The target is a transcription regulation protein from Bacillus.

Target sequence: MKKVLSDREKEVAVLIARGLKDVEIARELFISRRRVGELVASIKRKLEIHSRVQIGIAAYFLGLITFEFNFNHGNHEGVAMINS

Starting minibinder: SVAARNELYRERMALLLKLAVEMAGELRVKHPGWSEEQIFKRAVDELPEKVKELSVIADAEDTEDEQ

Backbone model:
């Protein structure tokens, strides 16, 4: 994975990891669904993967999100958190 | 309904990511010399059935969703 995602592509990848669909991503980012599809296709090409679900997995490996695995008070649900 | 399908998809995505994170942790212990790219590629390869299932559901719903 030598290619770098643009800032907009990173935003899309994070939202995919949170389980949003293209129409929801378009609403969140105030862009057309067609533009979301173009961003998704670009991400797949850059990462050499073939499914949008793999984009969600890649977001974790790229450090764009973290899953909270705190065992503090027995809390261990998988919640995608944006690194800031 | 659309709301119910969206919730189910999000739950399945969260589960898949949890499994990938857990697998990555195991792979890092077993293969401490592997790069993150190597770990990512193995994790993607090890979860093909769940990845394919979610991809089919997501792609079909997006093409049928007219909002």
């Amino acid at each position: 994975m030598k290619k770098v995602l643009s800032d907009r592509e990173k935003e899309v990848a994070v939202l995919i990891a949170r389980g949003l669909k293209d129409v929801e991503i378009a609403r969140e980012l105030f862009i057309s669904r067609r533009r979301v599809g173009e961003l998704v296709a670009s991400i797949k090409r850059k990462l050499e993967i073939h499914s949008r679900v793999q984009i969600g997995i890649a977001a974790y490996f790229l450090g764009l999100i973290t899953f909270e695995f705190n065992f503090n008070h027995g809390n261990h649900e998988g919640v995608a958190m944006i690194n800031s | 309904s659309v709301a119910a399908r969206n919730e189910l998809y999000r739950e399945r995505m969260a589960l898949l990511l949890k499994l990938a994170v857990e697998m990555a942790g195991e792979l890092r212990v077993k293969h401490p010399g592997w790069s993150e790219e190597q770990i990512f590629k193995r994790a993607v390869d090890e979860l093909p059935e769940k990845v394919k299932e979610l991809s089919v559901i997501a792609d079909a719903e997006d093409t049928e969703d007219e909002q």

Every structure and binding change here comes from a model's assessment of the predicted interface, not from measurement.

## Candidate 1: Leu47Pro and Asp65Asn

Both replacements fall in binder loops. Leu47 has no consistent target contact, and Asp65 only grazes target Val23 and Arg33. The pair is predicted to be neutral. Pro47 also lacks a partner and Asn65 just brushes target Lys21, so little seems to be at stake. The starting design remains the parent, the best design so far.

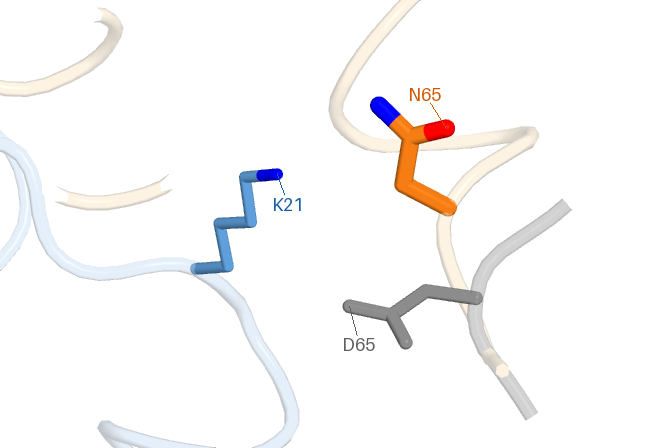
Asp65Asn near target Lys21, with the old binder overlaid on the new pose, the old side chain gray, the new one orange and the target's residue blue. In every panel, a dashed line is a polar contact in that particular model; some don't hold up in repeat predictions, and the text doesn't count them.

## Candidate 2: Gln67Glu

Gln67, at the binder's C-terminus, makes no lasting contact with the target. The predicted effect is neutral. Glu67 is equally detached, which probably makes its charge unimportant.

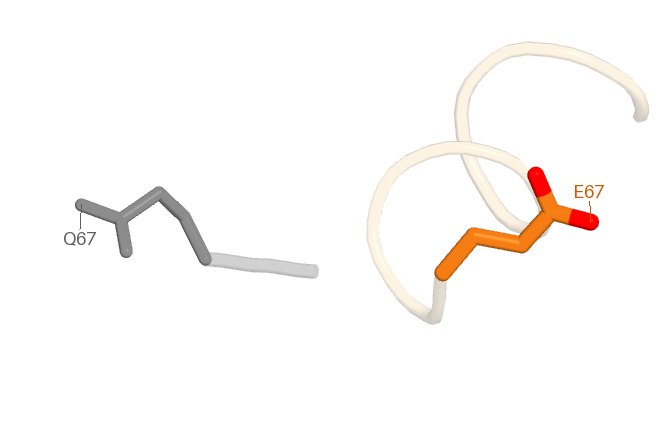
Gln67Glu, with the old binder overlaid on the new pose and no target residue near enough to draw.

## Candidate 3: Leu17Asp

Leu17, in the binder's first helix, rests against target Ala17, Ile57 and Phe67. Aspartate is predicted to be strongly deleterious, and the binder can no longer be placed reliably on the target. The likely cause is the cost of burying a charge in a hydrophobic patch.

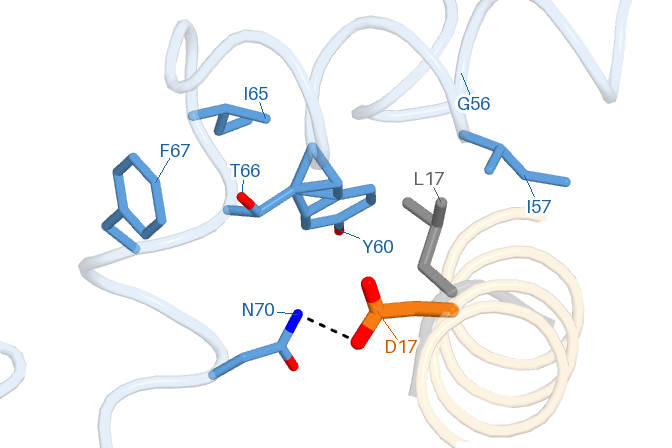
Leu17Asp among target residues including Ile57, Tyr60 and Phe67.

## Candidate 4: Tyr9Met and Ala58Lys

Binder Tyr9, in the first helix, lies against target Gly19, while Ala58, in the third, touches target Arg52. Together the replacements are predicted to be neutral. Met9 meets target Lys21, Lys58 finds no steady partner, and binder Ser55 loses its hydrogen bond to target Ser51. The original contacts appear dispensable.

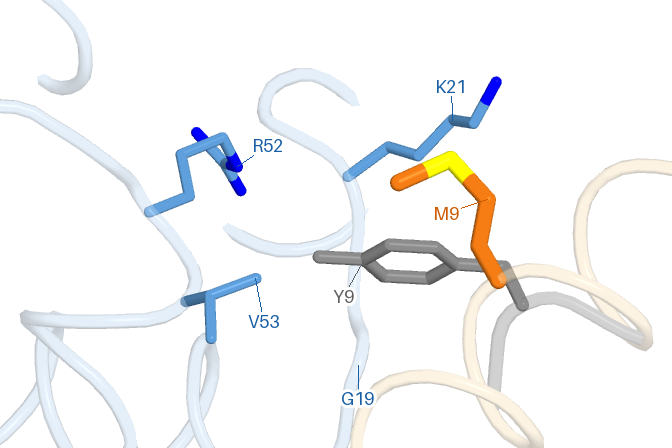
Tyr9Met with target Gly19, Lys21, Arg52 and Val53.

## Candidate 5: Asp65Ala

Asp65, in the binder's tail, skims target Val23 and Arg33. Removing its charge is neutral in the prediction. Ala65 still brushes Arg33, suggesting that the carboxylate contributes little in this parent.

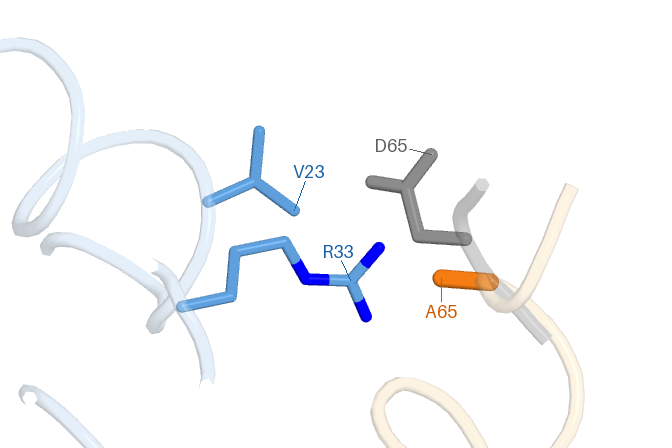
Asp65Ala near target Val23 and Arg33.

## Candidate 6: Leu17Met and Ala24Val

Along the binder's first helix, Leu17 contacts target Ala17, Ile57 and Phe67, and Ala24 contacts target Phe61. This combination is predicted to be neutral. Met17 settles against target Gly56, Phe67 and Phe69, and Val24 adds target Tyr60. Unlike aspartate, methionine keeps position 17 hydrophobic, which probably explains the tolerance.

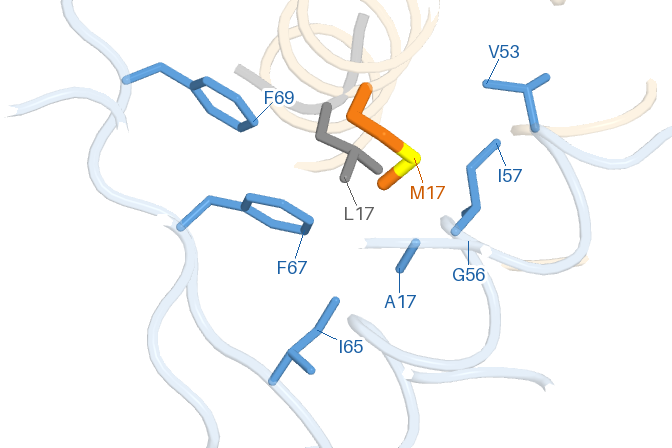
Leu17Met among target residues including Ala17, Gly56, Ile57, Phe67 and Phe69.

## Candidate 7: Glu36Asp

Glu36, in the binder's second helix, only just reaches target Phe61. Shortening it has a neutral predicted effect. Asp36 keeps both the charge and the glancing contact, so the target probably sees little difference.

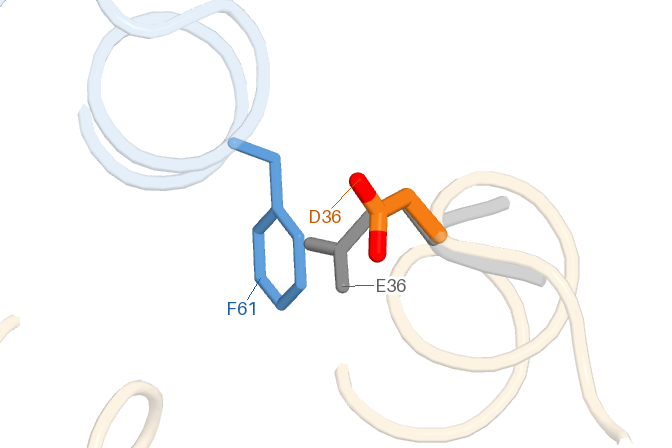
Glu36Asp beside target Phe61.

## Candidate 8: Lys18Phe and Val44His

Binder Lys18, in the first helix, leans on target Phe69, and Val44, in the second, on target Gln54. The prediction is neutral. Phe18 switches to target Phe67, while His44 touches target Val53 and Gln54. Binder Met13 and Ala43 lose some packing, which may offset any gain.

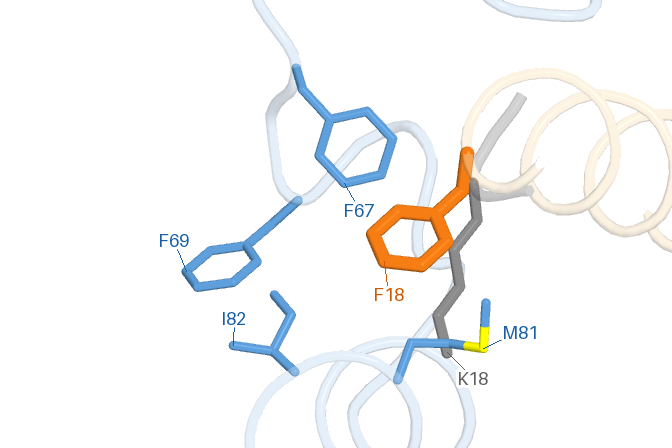
Lys18Phe with target Phe67, Phe69, Met81 and Ile82.

## Candidate 9: Leu16Ala and Ala58Leu

Leu16, in the binder's first helix, sits against target Ile57, and Ala58, in the third, against target Arg52. The exchange is predicted to be strongly beneficial, and this candidate becomes the parent.

Ala16 now contacts target Val53, while Leu58 only grazes target Arg52 and Val53. Elsewhere, binder Met13 reaches target Arg52, and binder Val44 gains packing with target Ile49 and a backbone hydrogen bond to target Gln54, though a few other contacts disappear. Moving bulk between the helices may let the binder seat better, but neither replacement can be credited alone.

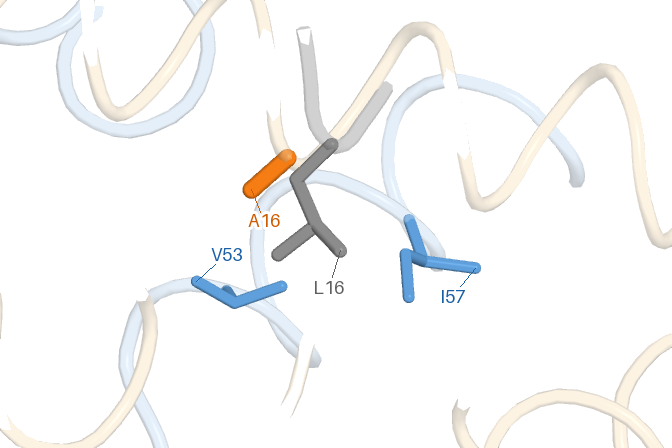
Leu16Ala beside target Val53 and Ile57.

## Candidate 10: Met13Phe and Ser55Phe

In the new parent, first-helix Met13 nestles against target Gly19, Arg52 and Val53. Third-helix Ser55 touches target Val53 and hydrogen-bonds to target Ser51. The two phenylalanines are predicted to be strongly deleterious.

Phe13 adds target Ile16 and Ala17, and Phe55 spreads over target Ser51, Val53 and Gln54. However, the serine's hydrogen bond goes, as do binder Val44's newly gained interactions. One or both rings may be too bulky for the parent's fit.

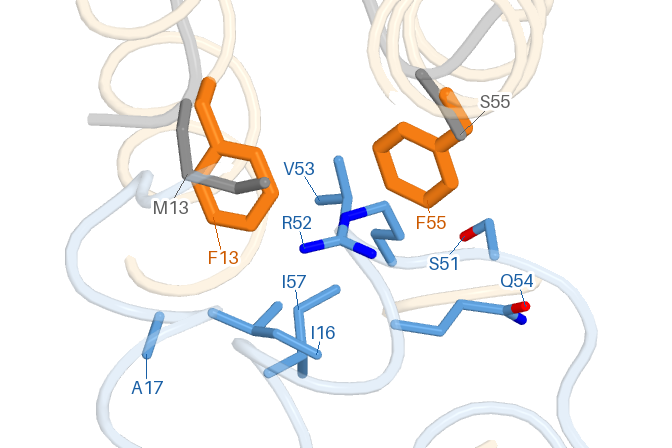
Met13Phe and Ser55Phe among target residues including Ile16, Ala17, Ser51, Val53 and Gln54.

## Candidate 11: Ser55Ala

This replacement removes the hydroxyl through which binder Ser55 bonds to target Ser51. It is predicted to be neutral. Ala55 still touches target Val53, so the hydrogen bond seems expendable, and its loss alone is unlikely to explain the previous result.

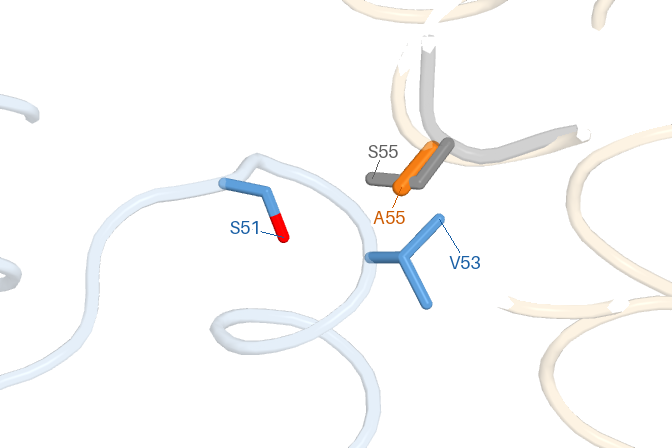
Ser55Ala with target Ser51 and Val53.

## Candidate 12: Met13Trp and Val21Trp

Binder Met13 contacts target Gly19, Arg52 and Val53. Two turns along the helix, Val21 meets target Tyr60, Phe67 and Phe69. The predicted effect is strongly deleterious.

Trp13 adds target Ile16, Ala17 and Gly56, hydrogen-bonding to the Ala17 backbone, and Trp21 extends to target Phe71. Meanwhile, binder Asn6, Arg10 and Val44 each lose an interaction. The large rings may gain local contacts at the expense of the overall fit, though their separate effects are unknown.

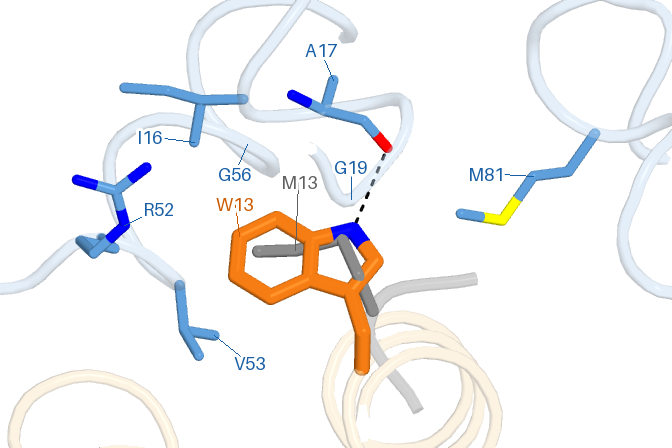
Met13Trp among target residues including Ile16, Ala17, Gly19, Arg52 and Val53.

## Candidate 13: Ala20Met

Ala20, in the binder's first helix, faces target Ile57. Methionine here is predicted to be neutral. It touches the same isoleucine while binder Val44 lets go of it, perhaps an even trade.

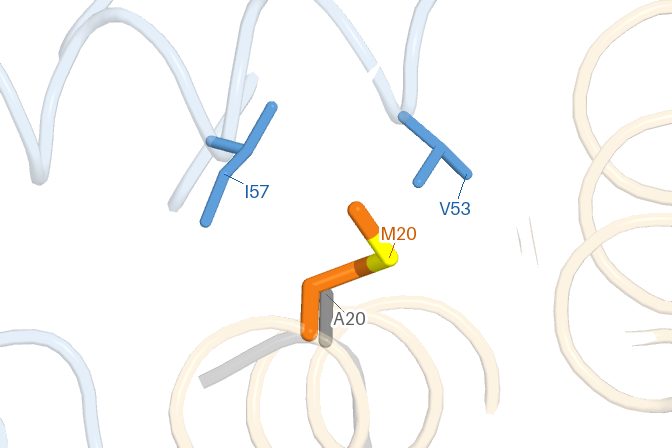
Ala20Met near target Val53 and Ile57.

## Candidate 14: Glu22Trp and Glu37Asn

Glu22, in the binder's first helix, has no regular target partner, while Glu37, in the second, touches target Met1. The pair comes out neutral in the prediction. Neither new side chain holds a target contact, suggesting that both positions are peripheral.

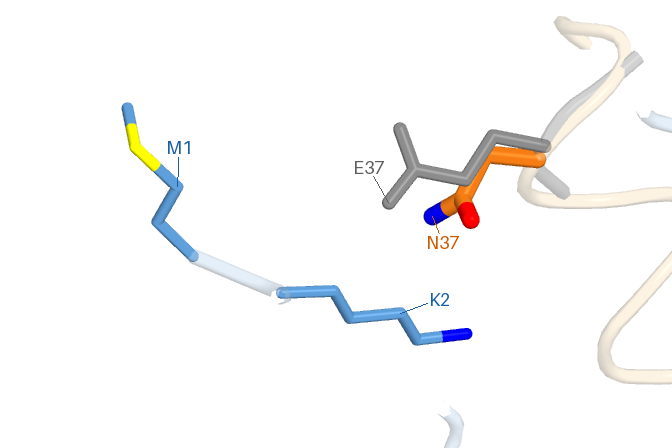
Glu37Asn near target Met1 and Lys2.

## Candidate 15: Asp62Ala

Asp62, in the binder's third helix, forms a salt bridge with target Arg52. It also hydrogen-bonds to the backbone of target Asp22, close to that residue's negative charge. Alanine is predicted to be beneficial, and this candidate becomes the parent.

Ala62 still rests on Arg52 and makes a backbone-to-backbone hydrogen bond with Asp22. The binder's tail also engages: Thr63 bonds through its backbone to target Arg33, Asp65 forms a salt bridge with that arginine, and Glu66 touches target Val23. Relief from charge repulsion, together with these contacts, plausibly outweighs the lost salt bridge.

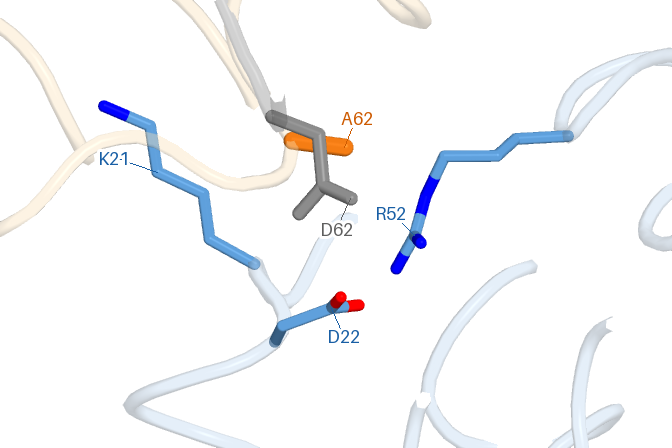
Asp62Ala with target Lys21, Asp22 and Arg52.

## Candidate 16: Ser55Ala

In the updated parent, Ser55 still bonds to target Ser51 and touches target Val53. The replacement is again predicted to be neutral. Ala55 retains the Val53 contact, reinforcing the idea that a small side chain suffices.

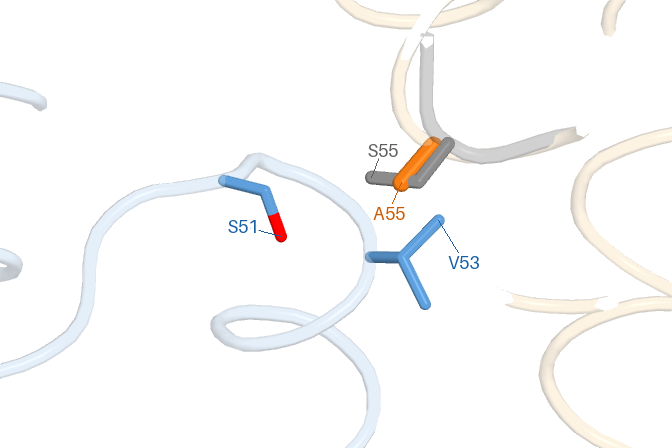
Ser55Ala beside target Ser51 and Val53.

## Candidate 17: Arg10Asn and Val44Glu

Arg10, in the binder's first helix, lies against target Gly19 and forms a salt bridge with target Glu24. Binder Val44 fits among target Ile49, Gln54 and Ile57. Replacing both is predicted to be strongly deleterious.

The binder shifts, leaving Asn10 just grazing target Arg18 and Gly19, and Glu44 skimming target Ile49 and Gln54. The cause could be the missing salt bridge, a charge beside hydrophobic residues, or both. Histidine was tolerated at position 44 in an earlier pair, so valine itself may not be essential.

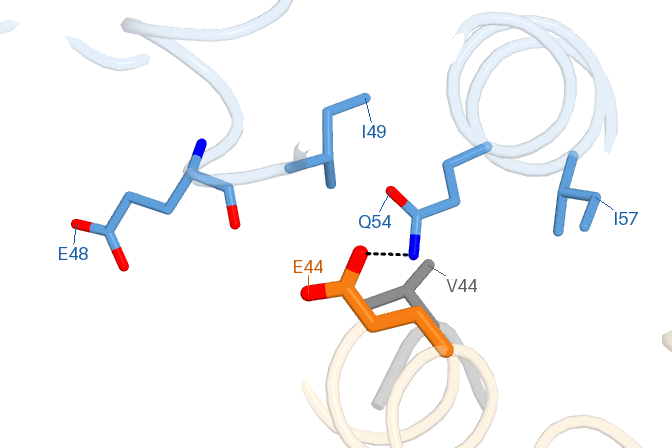
Val44Glu with target Glu48, Ile49, Gln54 and Ile57.

## What the predictions favor

The best design is candidate 15, which carries Leu16Ala, Ala58Leu and Asp62Ala and is predicted to bind far better than the start.

Final sequence: SVAARNELYRERMALALKLAVEMAGELRVKHPGWSEEQIFKRAVDELPEKVKELSVILDAEATEDEQ

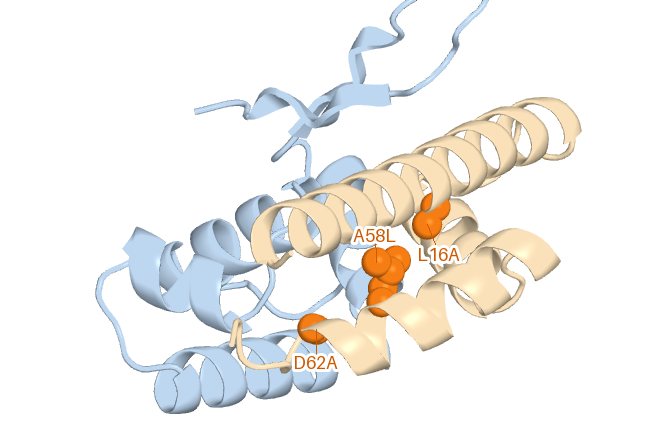
The final complex, with the target pale blue, the binder pale orange and the side chains that differ from the start as orange spheres.

The predictions favor a hydrophobic binder face over target Val53, Ile57, Phe61 and Phe67. Binder Met13, Leu17, Val21, Phe40 and Val44 supply much of this packing, although Phe40 was never varied. Position 17 accepts leucine or methionine, and position 55 serine or alanine. Alanine at 16 is favored in combination with leucine at 58.

Around that core, the favored design matches the target's charges. Binder Arg10 pairs with target Glu24, the acidic tail meets target Arg27 and Arg33, and a small, uncharged residue at 62 sits beside target Asp22.

The clearest thing to avoid is aspartate at binder position 17. Paired replacements also argue against large aromatics at 13 together with 21 or 55, and against giving up Arg10 while making 44 acidic. On this surface, the predictions appear to reward fit and compatible charge more than added bulk.